# Fitting an antibody to KhpA

How does a binder grip a surface where acidic and basic side chains crowd around a few hydrophobic ones? This site on KhpA, an RNA-binding protein from Rubrobacter xylanophilus, poses that problem: burying nonpolar surface can help, but burying an unpaired charge is costly.

Target: MLRVLVRPLVERPEEVEVSGREEGSRVRLTLRVAEEDMGRVIGRQGRTINAIRKVVKAASVRLGKRVNVEVPD

Starting antibody Fv: VH: QVQLKESGPGILQPSQTLSLTCSFSGFSEDDYYIRDSWIRQPSGKGLEWLAHIMDYDPNRYNPSLKSRLKISKDTSNNQVFLKITSVDTADTATYYCVQRLGRYWGQGTSVTVSS VL: DIVLTQSPGSLAVSLGQRATISCRASESLREGSYNDLHWYQQKPGQPPKLLIYRASNRASGIPDRFSGSGSRTDFTLTINPVEADDVATYYCQQTLEYPRTFGAGTKLEIK

Structure prediction before any mutation:
């Protein structure tokens, strides 16, 4: 789902990578995009990435999981 | 073109608070977000990461300096600030402002803590 | 904390030859298909300059003679051919975990 949300936002959708890691009842999703696309994913003052996080959180409640989205360097 | 410039007091005495400012410019509208780090380097020695601040995650601090660090930002003025309380001679170093996975570095500001 | 061990501490290389610098991490730096290991060049009196990010990606403006390789715990910076302008100290950095950490550096000299 995270990949589906992000691919339309970027210039290099082929470089979008999502990896997941379960830590008990929590799932850590790591989102990586091309460097030139970082600003599009984050948005000014983080508005875009925080909107994405809200959508992922709403979807994860139905699966009984606590999902965190990270955007590393 | 992106430019970063650090400013600081130059010389301090022990127990004072070190206040550093990073002023930046040149980011385009669709690539504007804050992900700023402070890194220091004692003369002739290696690099030490101190803290970072960003628009989308909590601040992070190097635990080796315990609770002496505070990082903050002023987005409207394109500035990031670092404070280090209770300085001593071990805090003598060049301090760098760094953006975006080390893509942009300021020239550094020299800080000497002398008794 | 993730410890990065660079080797050698210094090396002298003739102009036109190959220089190889190693960085070994105390824990795997891999997450997904990426390795969060980066290389910097620092000349005296200057800030560090990013050479290689995510183990193998050349930063903008960096010539082809700089390349990075490796994965997980073992990483290599290669300079081939070495030029006079390459006299510097080279650092690796990890950004997988907090605190972010650097290797101790490798000084490159021309012989």
């Amino acid at each position: 789902m995270l990949r589906v949300l992000v691919r339309p936002l970027v210039e290099r959708p082929e470089e979008v990578e999502v990896s997941g890691r379960e830590e008990g009842s929590r799932v850590r999703l790591t989102l990586r995009v091309a460097e030139e696309d970082m600003g599009r994913v984050i948005g000014r003052q983080g508005r875009t990435i925080n909107a994405i996080r809200k959508v992922v959180k709403a979807a994860s409640v139905r699966l009984g999981k606590r999902v965190n989205v990270e955007v590393p360097d | 073109q992106v430019q970063l410039k650090e400013s600081g007091p130059g010389i301090l005495q022990p127990s004072q608070t070190l206040s550093l400012t990073c002023s930046f410019s040149g980011f385009s509208e669709d690539d504007y977000y804050i992900r700023d780090s402070w890194i220091r380097q004692p003369s002739g020695k290696g690099l030490e990461w101190l803290a970072h601040i960003m628009d989308y995650d909590p601040n992070r601090y190097n635990p080796s300096l315990k609770s002496r660090l505070k990082i903050s930002k002023d987005t409207s003025n394109n500035q990031v600030f670092l404070k280090i309380t209770s300085v001593d001679t071990a805090d003598t170093a060049t301090y760098y402002c760094v953006q975006r996975l080390g893509r942009y570095w300021g020239q550094g500001t020299s800080v000497t803590v002398s008794s | 904390d993730i410890v990065l061990t660079q080797s050698p501490g210094s090396l002298a290389v003739s102009l036109g030859q190959r220089a190889t610098i190693s960085c070994r991490a105390s824990e795997s730096l891999r997450e997904g298909s990426y390795n969060d290991l980066h290389w910097y060049q620092q000349k005296p009196g200057q800030p560090p300059k990013l050479l290689i990010y995510r183990a193998s990606n050349r930063a903008s403006g960096i010539p082809d003679r700089f390349s990075g390789s490796g994965s997980r715990t073992d990483f290599t910076l290669t300079i081939n051919p070495v030029e006079a302008d390459d006299v510097a100290t080279y650092y690796c950095q990890q950004t997988l975990e907090y605190p972010r950490t650097f290797g101790a550096g490798t000084k490159l000299e021309i012989k």

All structures and binding effects here are computed, not measured. Binder residues are marked HC (heavy chain) or LC (light chain) and numbered sequentially along each chain; unmarked residues are the target's. Each round mutates the baseline, the best design so far.

## Round 1

Which way does affinity move with HC M54E?

Result: Sharply downward, in the prediction. HC M54, in CDR-H2, has no steady target contact, yet the variant cannot be placed reliably. A new charge near hydrophobic I42 may be costly.

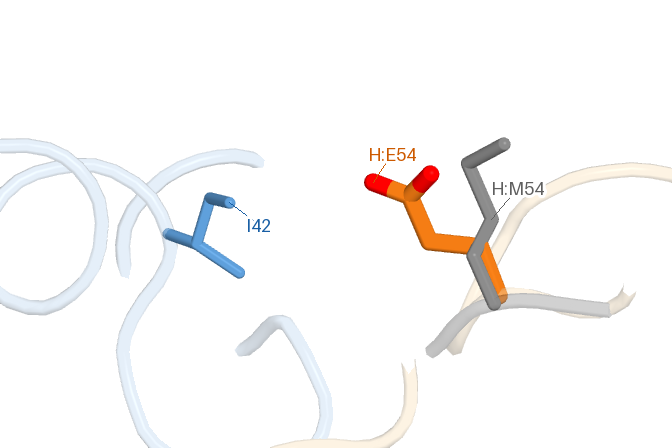
HC M54E near target I42, overlaid on the earlier pose, with the old side chain gray, the new orange and the target blue. Here and below, any dashes link polar atoms that lie close in one sampled model; a bond that most other predictions lack is treated as absent in the text.

## Round 2

Do HC Y33V, HC I34L and LC D36F improve binding, or are they a liability?

Result: A predicted liability. In the baseline, HC Y33 (CDR-H1) rests against M38, G39 and I42, LC D36 (CDR-L1) pairs with R32, and HC I34 has no lasting contact. The variant's pose is uncertain, and no mutation can be singled out.

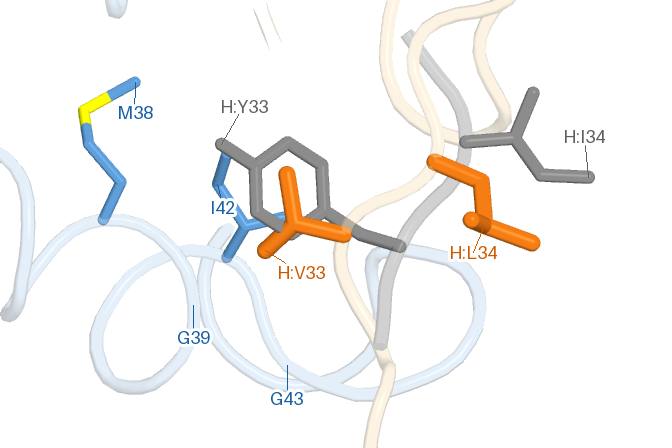
HC Y33V and HC I34L beside target M38, G39 and I42.

## Round 3

After HC R35N and LC Y34W, how well does the antibody bind?

Result: Probably about as well as before. In CDR-H1, HC N35 replaces a salt bridge to D73 with a hydrogen bond. In CDR-L1, LC W34 retains contact with R32 but loses E17. Keeping a polar partner and an aromatic ring may suffice.

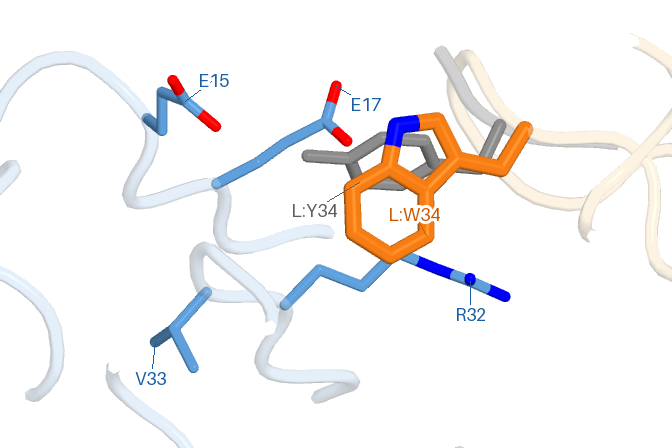
LC Y34W beside target E17 and R32.

## Round 4

Is LC E31T a good idea or a bad one?

Result: A good idea; predicted affinity rises, making this the baseline. The CDR-L1 residue gives up a salt bridge to R28 and a hydrogen bond to T30 but still touches T30. LC Y34 gains a hydrogen bond to the E15 backbone, so a shorter, neutral side chain may let the loop settle better.

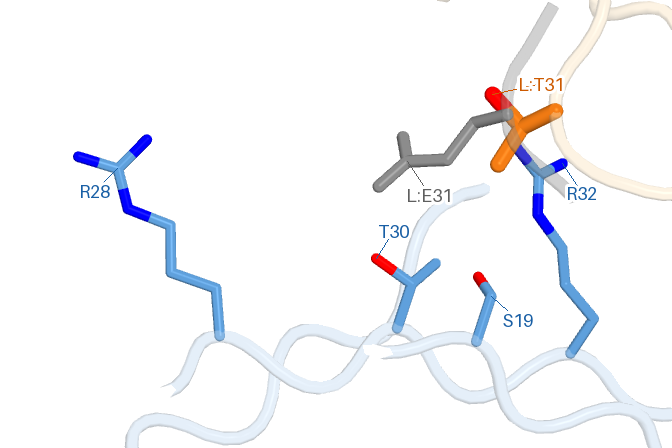
LC E31T beside target R28 and T30.

## Round 5

Does binding survive LC S33G, LC Y34T and LC R100P intact?

Result: No, it is predicted to weaken. CDR-L1 loses the hydrogen bonds from LC S33 to E17 and from LC Y34 to E15, though LC T34 still meets R32. In CDR-L3, proline cannot replace arginine's salt bridge to D73. Any of these losses could matter.

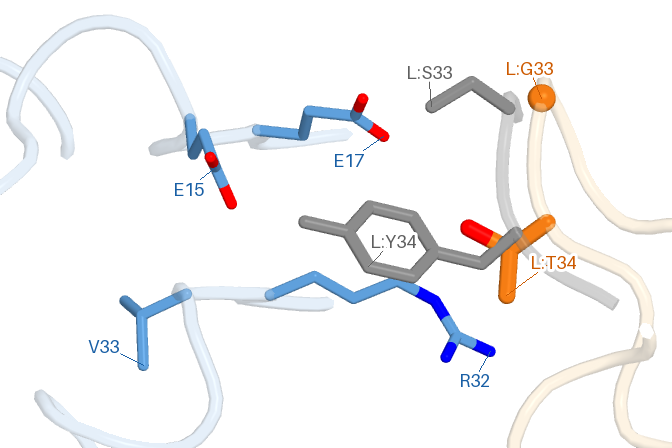
LC Y34T and LC S33G beside target E15, E17 and R32.

## Round 6

Claim: HC Y33W with LC G32Y beats the baseline. Agree or disagree?

Result: Disagree; modelled binding is worse. HC W33 adds contact with E35, and LC Y32 presses against E17 and S19, where glycine only grazed E17. However, CDR-L1 loses hydrogen bonds to E17 and E15, suggesting that the extra bulk displaces it.

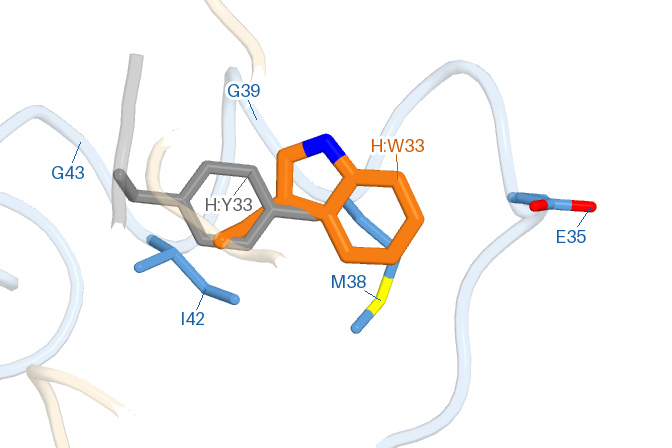
HC Y33W beside target E35, M38, G39 and I42.

## Round 7

Where does HC Y32R take affinity?

Result: Nowhere; the prediction stays put. Arginine in this CDR-H1 position lies against R44, as tyrosine does. HC D30 gains a salt bridge to R40, perhaps offsetting the cost of neighboring positive charges.

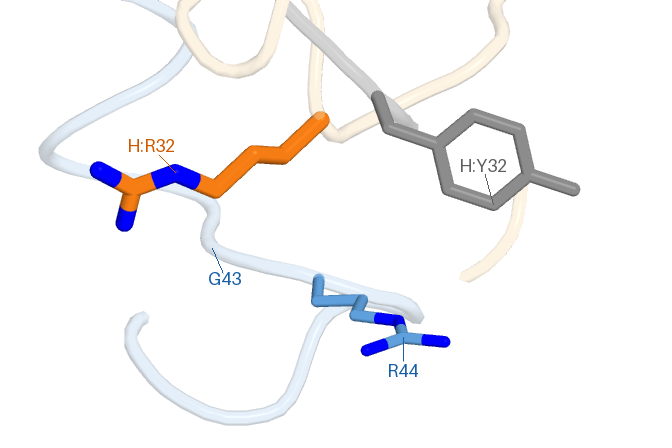
HC Y32R beside target R44.

## Round 8

Do LC T95Y and LC R100Y help or hinder?

Result: They are predicted to hinder. In CDR-L3, LC Y95 turns a glancing contact with D73 into packing, while LC Y100 forfeits the salt bridge to it. A ring seems a poor substitute for a countercharge.

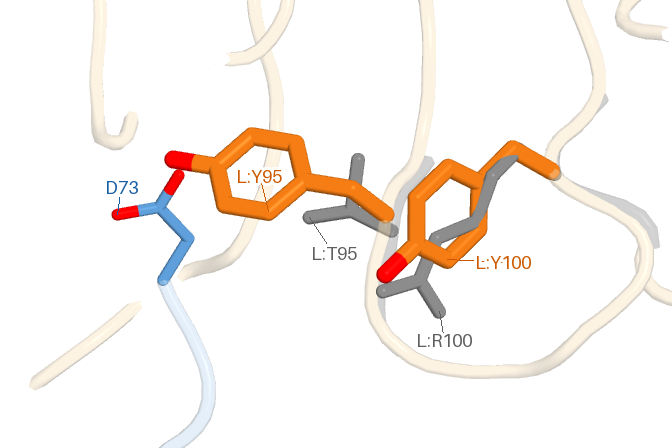
LC T95Y and LC R100Y near target D73.

## Round 9

After HC E29P and LC T31E, how does binding compare?

Result: It is probably weaker. Proline removes CDR-H1's faint contact with R44 at this position. LC E31 regains its bonds to R28 and T30, while LC Y34 loses its bond to E15. This mirrors round 4, though proline may contribute too.

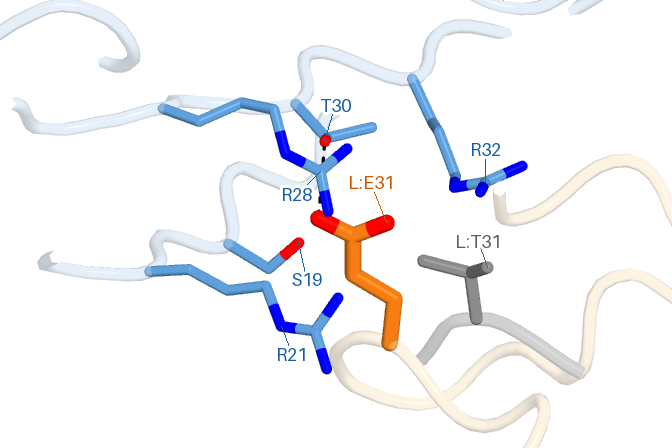
LC T31E beside target R28 and T30.

## Round 10

HC Y32Q: good idea or bad?

Result: Neither; computed binding holds steady. Glutamine preserves the packing against R44, and its backbone hydrogen-bonds to that of Q45. The position apparently needs no aromatic ring.

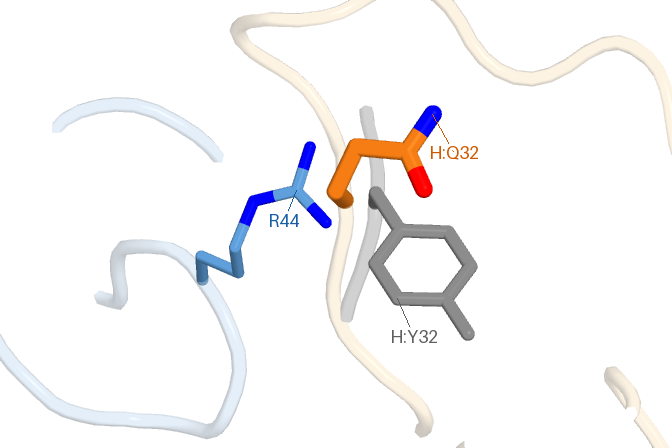
HC Y32Q beside target R44.

## Round 11

Does binding hold up under HC Y32Q with HC L101R?

Result: Yes, it is predicted to improve, and both mutations enter the baseline. HC R101, in CDR-H3, keeps leucine's contact with D73 and adds a salt bridge to E35. HC Q32 stays against R44, and HC D30 pairs with R40. Since HC Y32Q alone is neutral, the likely source is arginine meeting this acidic patch.

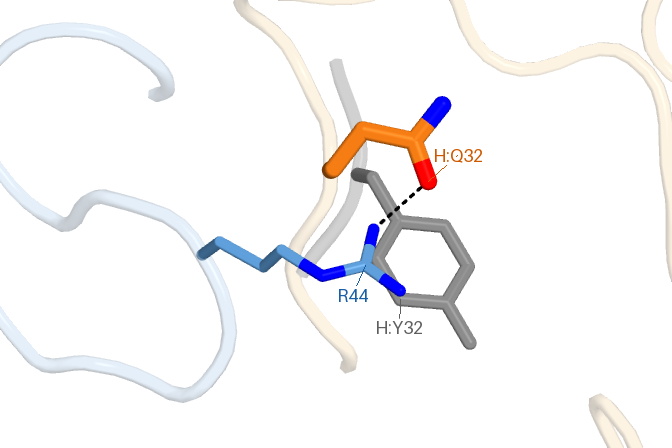
HC Y32Q beside target R44.

## Round 12

Claim: HC D30T, HC Y33A and LC T31A together make a better binder. Agree or disagree?

Result: Agree, in the model; all three are carried forward. HC T30 trades the R40 salt bridge for packing and a backbone hydrogen bond there. HC A33 keeps only I42, and LC A31 shifts from T30 to R32.

HC R35 now reaches I42, HC H52 hydrogen-bonds to D73, and LC R54 leaves the like-charged R32. Smaller side chains may allow a closer fit, though their individual contributions are unknown.

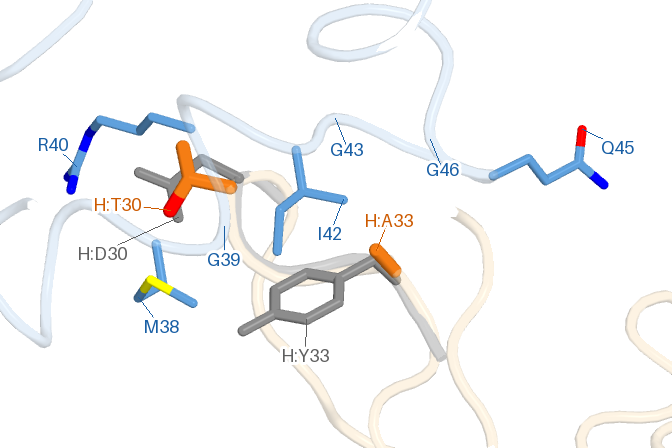
HC Y33A and HC D30T beside target R40 and I42.

## Round 13

Which direction does affinity take with HC A33V and LC D36F?

Result: Steeply downward, as modelled. Valine touches G43 as well as I42, and phenylalanine replaces the R32 salt bridge with packing. HC R35 swings from I42 toward E35 and M38, and HC Y56 loses a hydrogen bond to the V71 backbone. Both crowding and lost charge pairing may contribute.

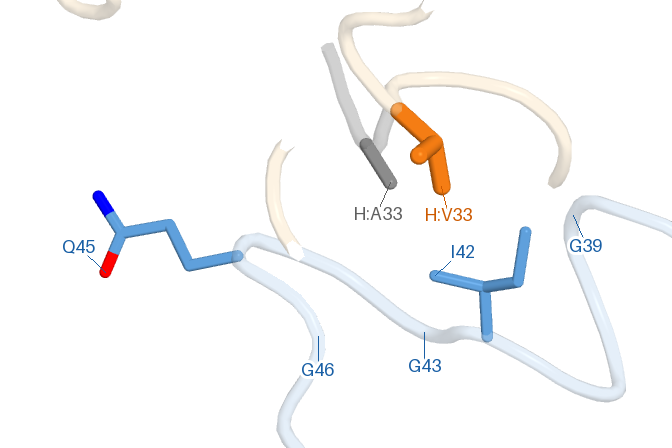
HC A33V beside target I42 and G43.

## Round 14

Are HC A33V and LC N57R an asset or a liability?

Result: A liability, by prediction. In CDR-L2, LC R57 forms a salt bridge to E15 where asparagine had no steady partner. But valine again meets G43, HC R35 leaves I42, and HC T30 loses R40. The branched side chain may push CDR-H1 out of place.

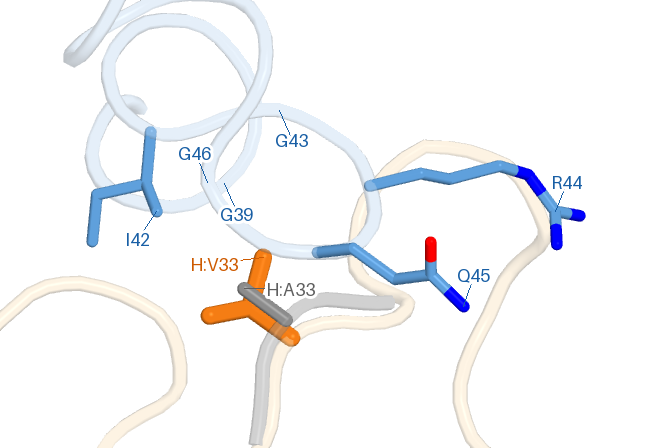
HC A33V beside target I42 and G43.

## Round 15

After HC R35W and HC D57I, how well does the antibody bind?

Result: Probably far less well, and no dependable pose emerges. Hydrophobic side chains replace two salt-bridge partners: HC R35 for D73, and HC D57 (CDR-H2) for R53. Stranded target charges or tryptophan's bulk could be responsible.

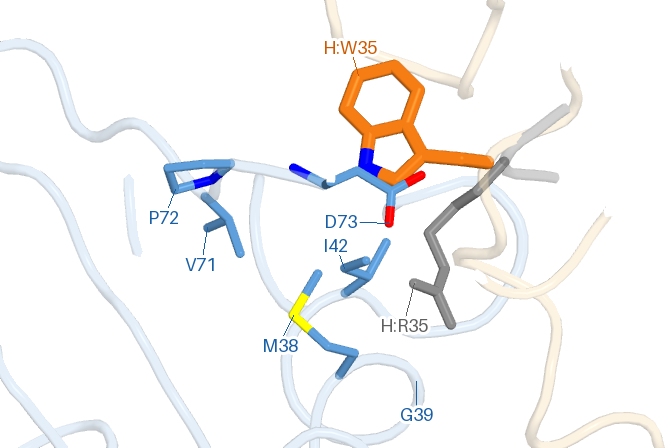
HC R35W near target I42 and D73, overlaid on the earlier pose.

## Round 16

Good idea or bad: LC D36F alone?

Result: Bad; predicted binding drops. Phenylalanine lies against R32 but cannot balance its charge as aspartate does. This isolates a cost that probably also contributes in rounds 2 and 13.

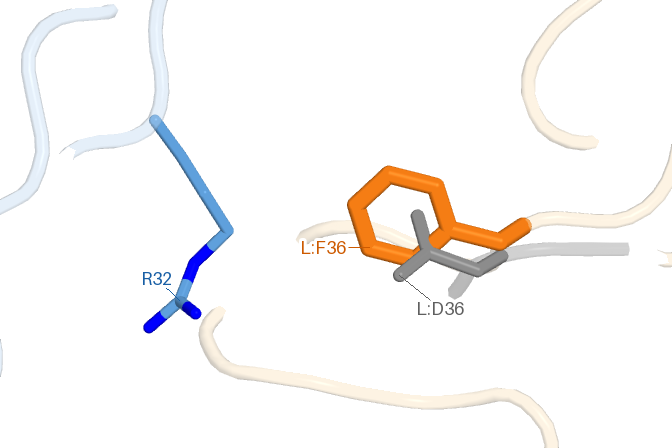
LC D36F beside target R32.

## Round 17

Does binding survive HC R103H and LC A31T?

Result: Yes, and it is predicted to improve, giving a new baseline. In CDR-H3, the baseline's arginine merely rests against E35, whereas histidine also hydrogen-bonds to it. LC T31 only brushes E17 and R32. HC D55 gains a hydrogen bond to the Q45 backbone, although LC R54 moves back near R32. The added bonds may explain the gain, but neither mutation is tested alone on this baseline.

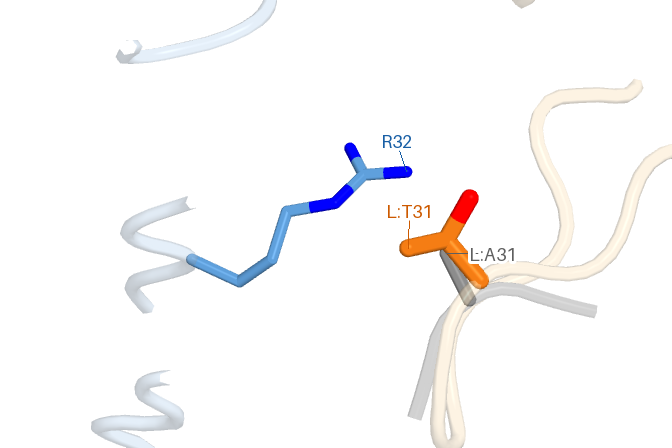
LC A31T near target R32.

## Round 18

Claim: HC A33V with HC H52K outperforms the baseline. Agree or disagree?

Result: Disagree; computed binding is weaker. In CDR-H2, lysine forms a salt bridge to D73, where histidine offered a hydrogen bond and packing. Valine still touches I42, but HC T30 loses R40 and HC Q32 loses a hydrogen bond to R44. Every variant with HC V33 fares worse, which implicates valine without isolating it.

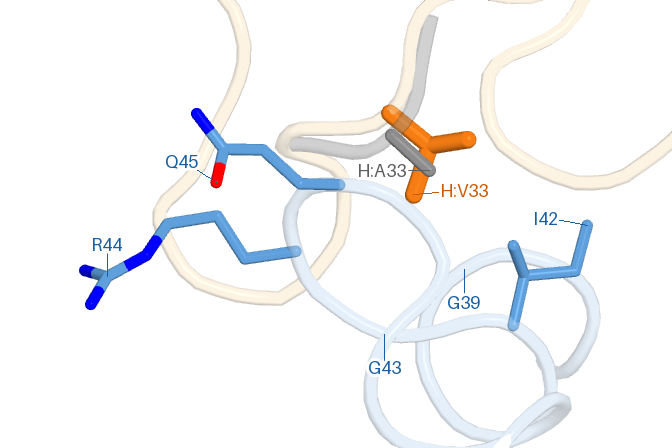
HC A33V beside target I42 and R44.

## What the target wants

The best design comes from round 17 and is predicted to bind far better than the start, in a confidently modelled pose. It carries HC D30T, HC Y32Q, HC Y33A, HC L101R, HC R103H and LC E31T.

Final sequence: VH: QVQLKESGPGILQPSQTLSLTCSFSGFSETDQAIRDSWIRQPSGKGLEWLAHIMDYDPNRYNPSLKSRLKISKDTSNNQVFLKITSVDTADTATYYCVQRRGHYWGQGTSVTVSS VL: DIVLTQSPGSLAVSLGQRATISCRASESLRTGSYNDLHWYQQKPGQPPKLLIYRASNRASGIPDRFSGSGSRTDFTLTINPVEADDVATYYCQQTLEYPRTFGAGTKLEIK

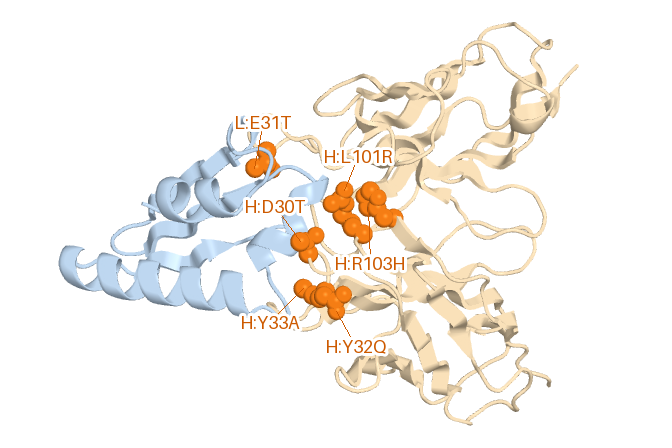
The final complex, with the target pale blue, the binder pale orange and side chains that differ from the start as orange spheres.

The predictions favor basic or hydrogen-bonding partners for acidic E35 and D73, supplied by HC R35, HC H52, HC R101, HC H103 and LC R100. Basic R32 and R53 are matched by LC D36 and HC D57, with the clearest evidence for LC D36.

Hydrophobic I42, I49 and V71 meet HC Y56, while small HC A33 fits beside I42. Polar HC T30 and HC Q32 hold R40 and R44. Along the target's strand, the models favor a short, neutral residue at LC 31, with LC S33 and LC Y34 hydrogen-bonding to E17 and E15.

They disfavor glutamate at HC 54 or LC 31, hydrophobic replacements for charge partners and, less certainly, valine at HC 33. An added salt bridge appears to be no bargain when neighboring hydrogen bonds are lost.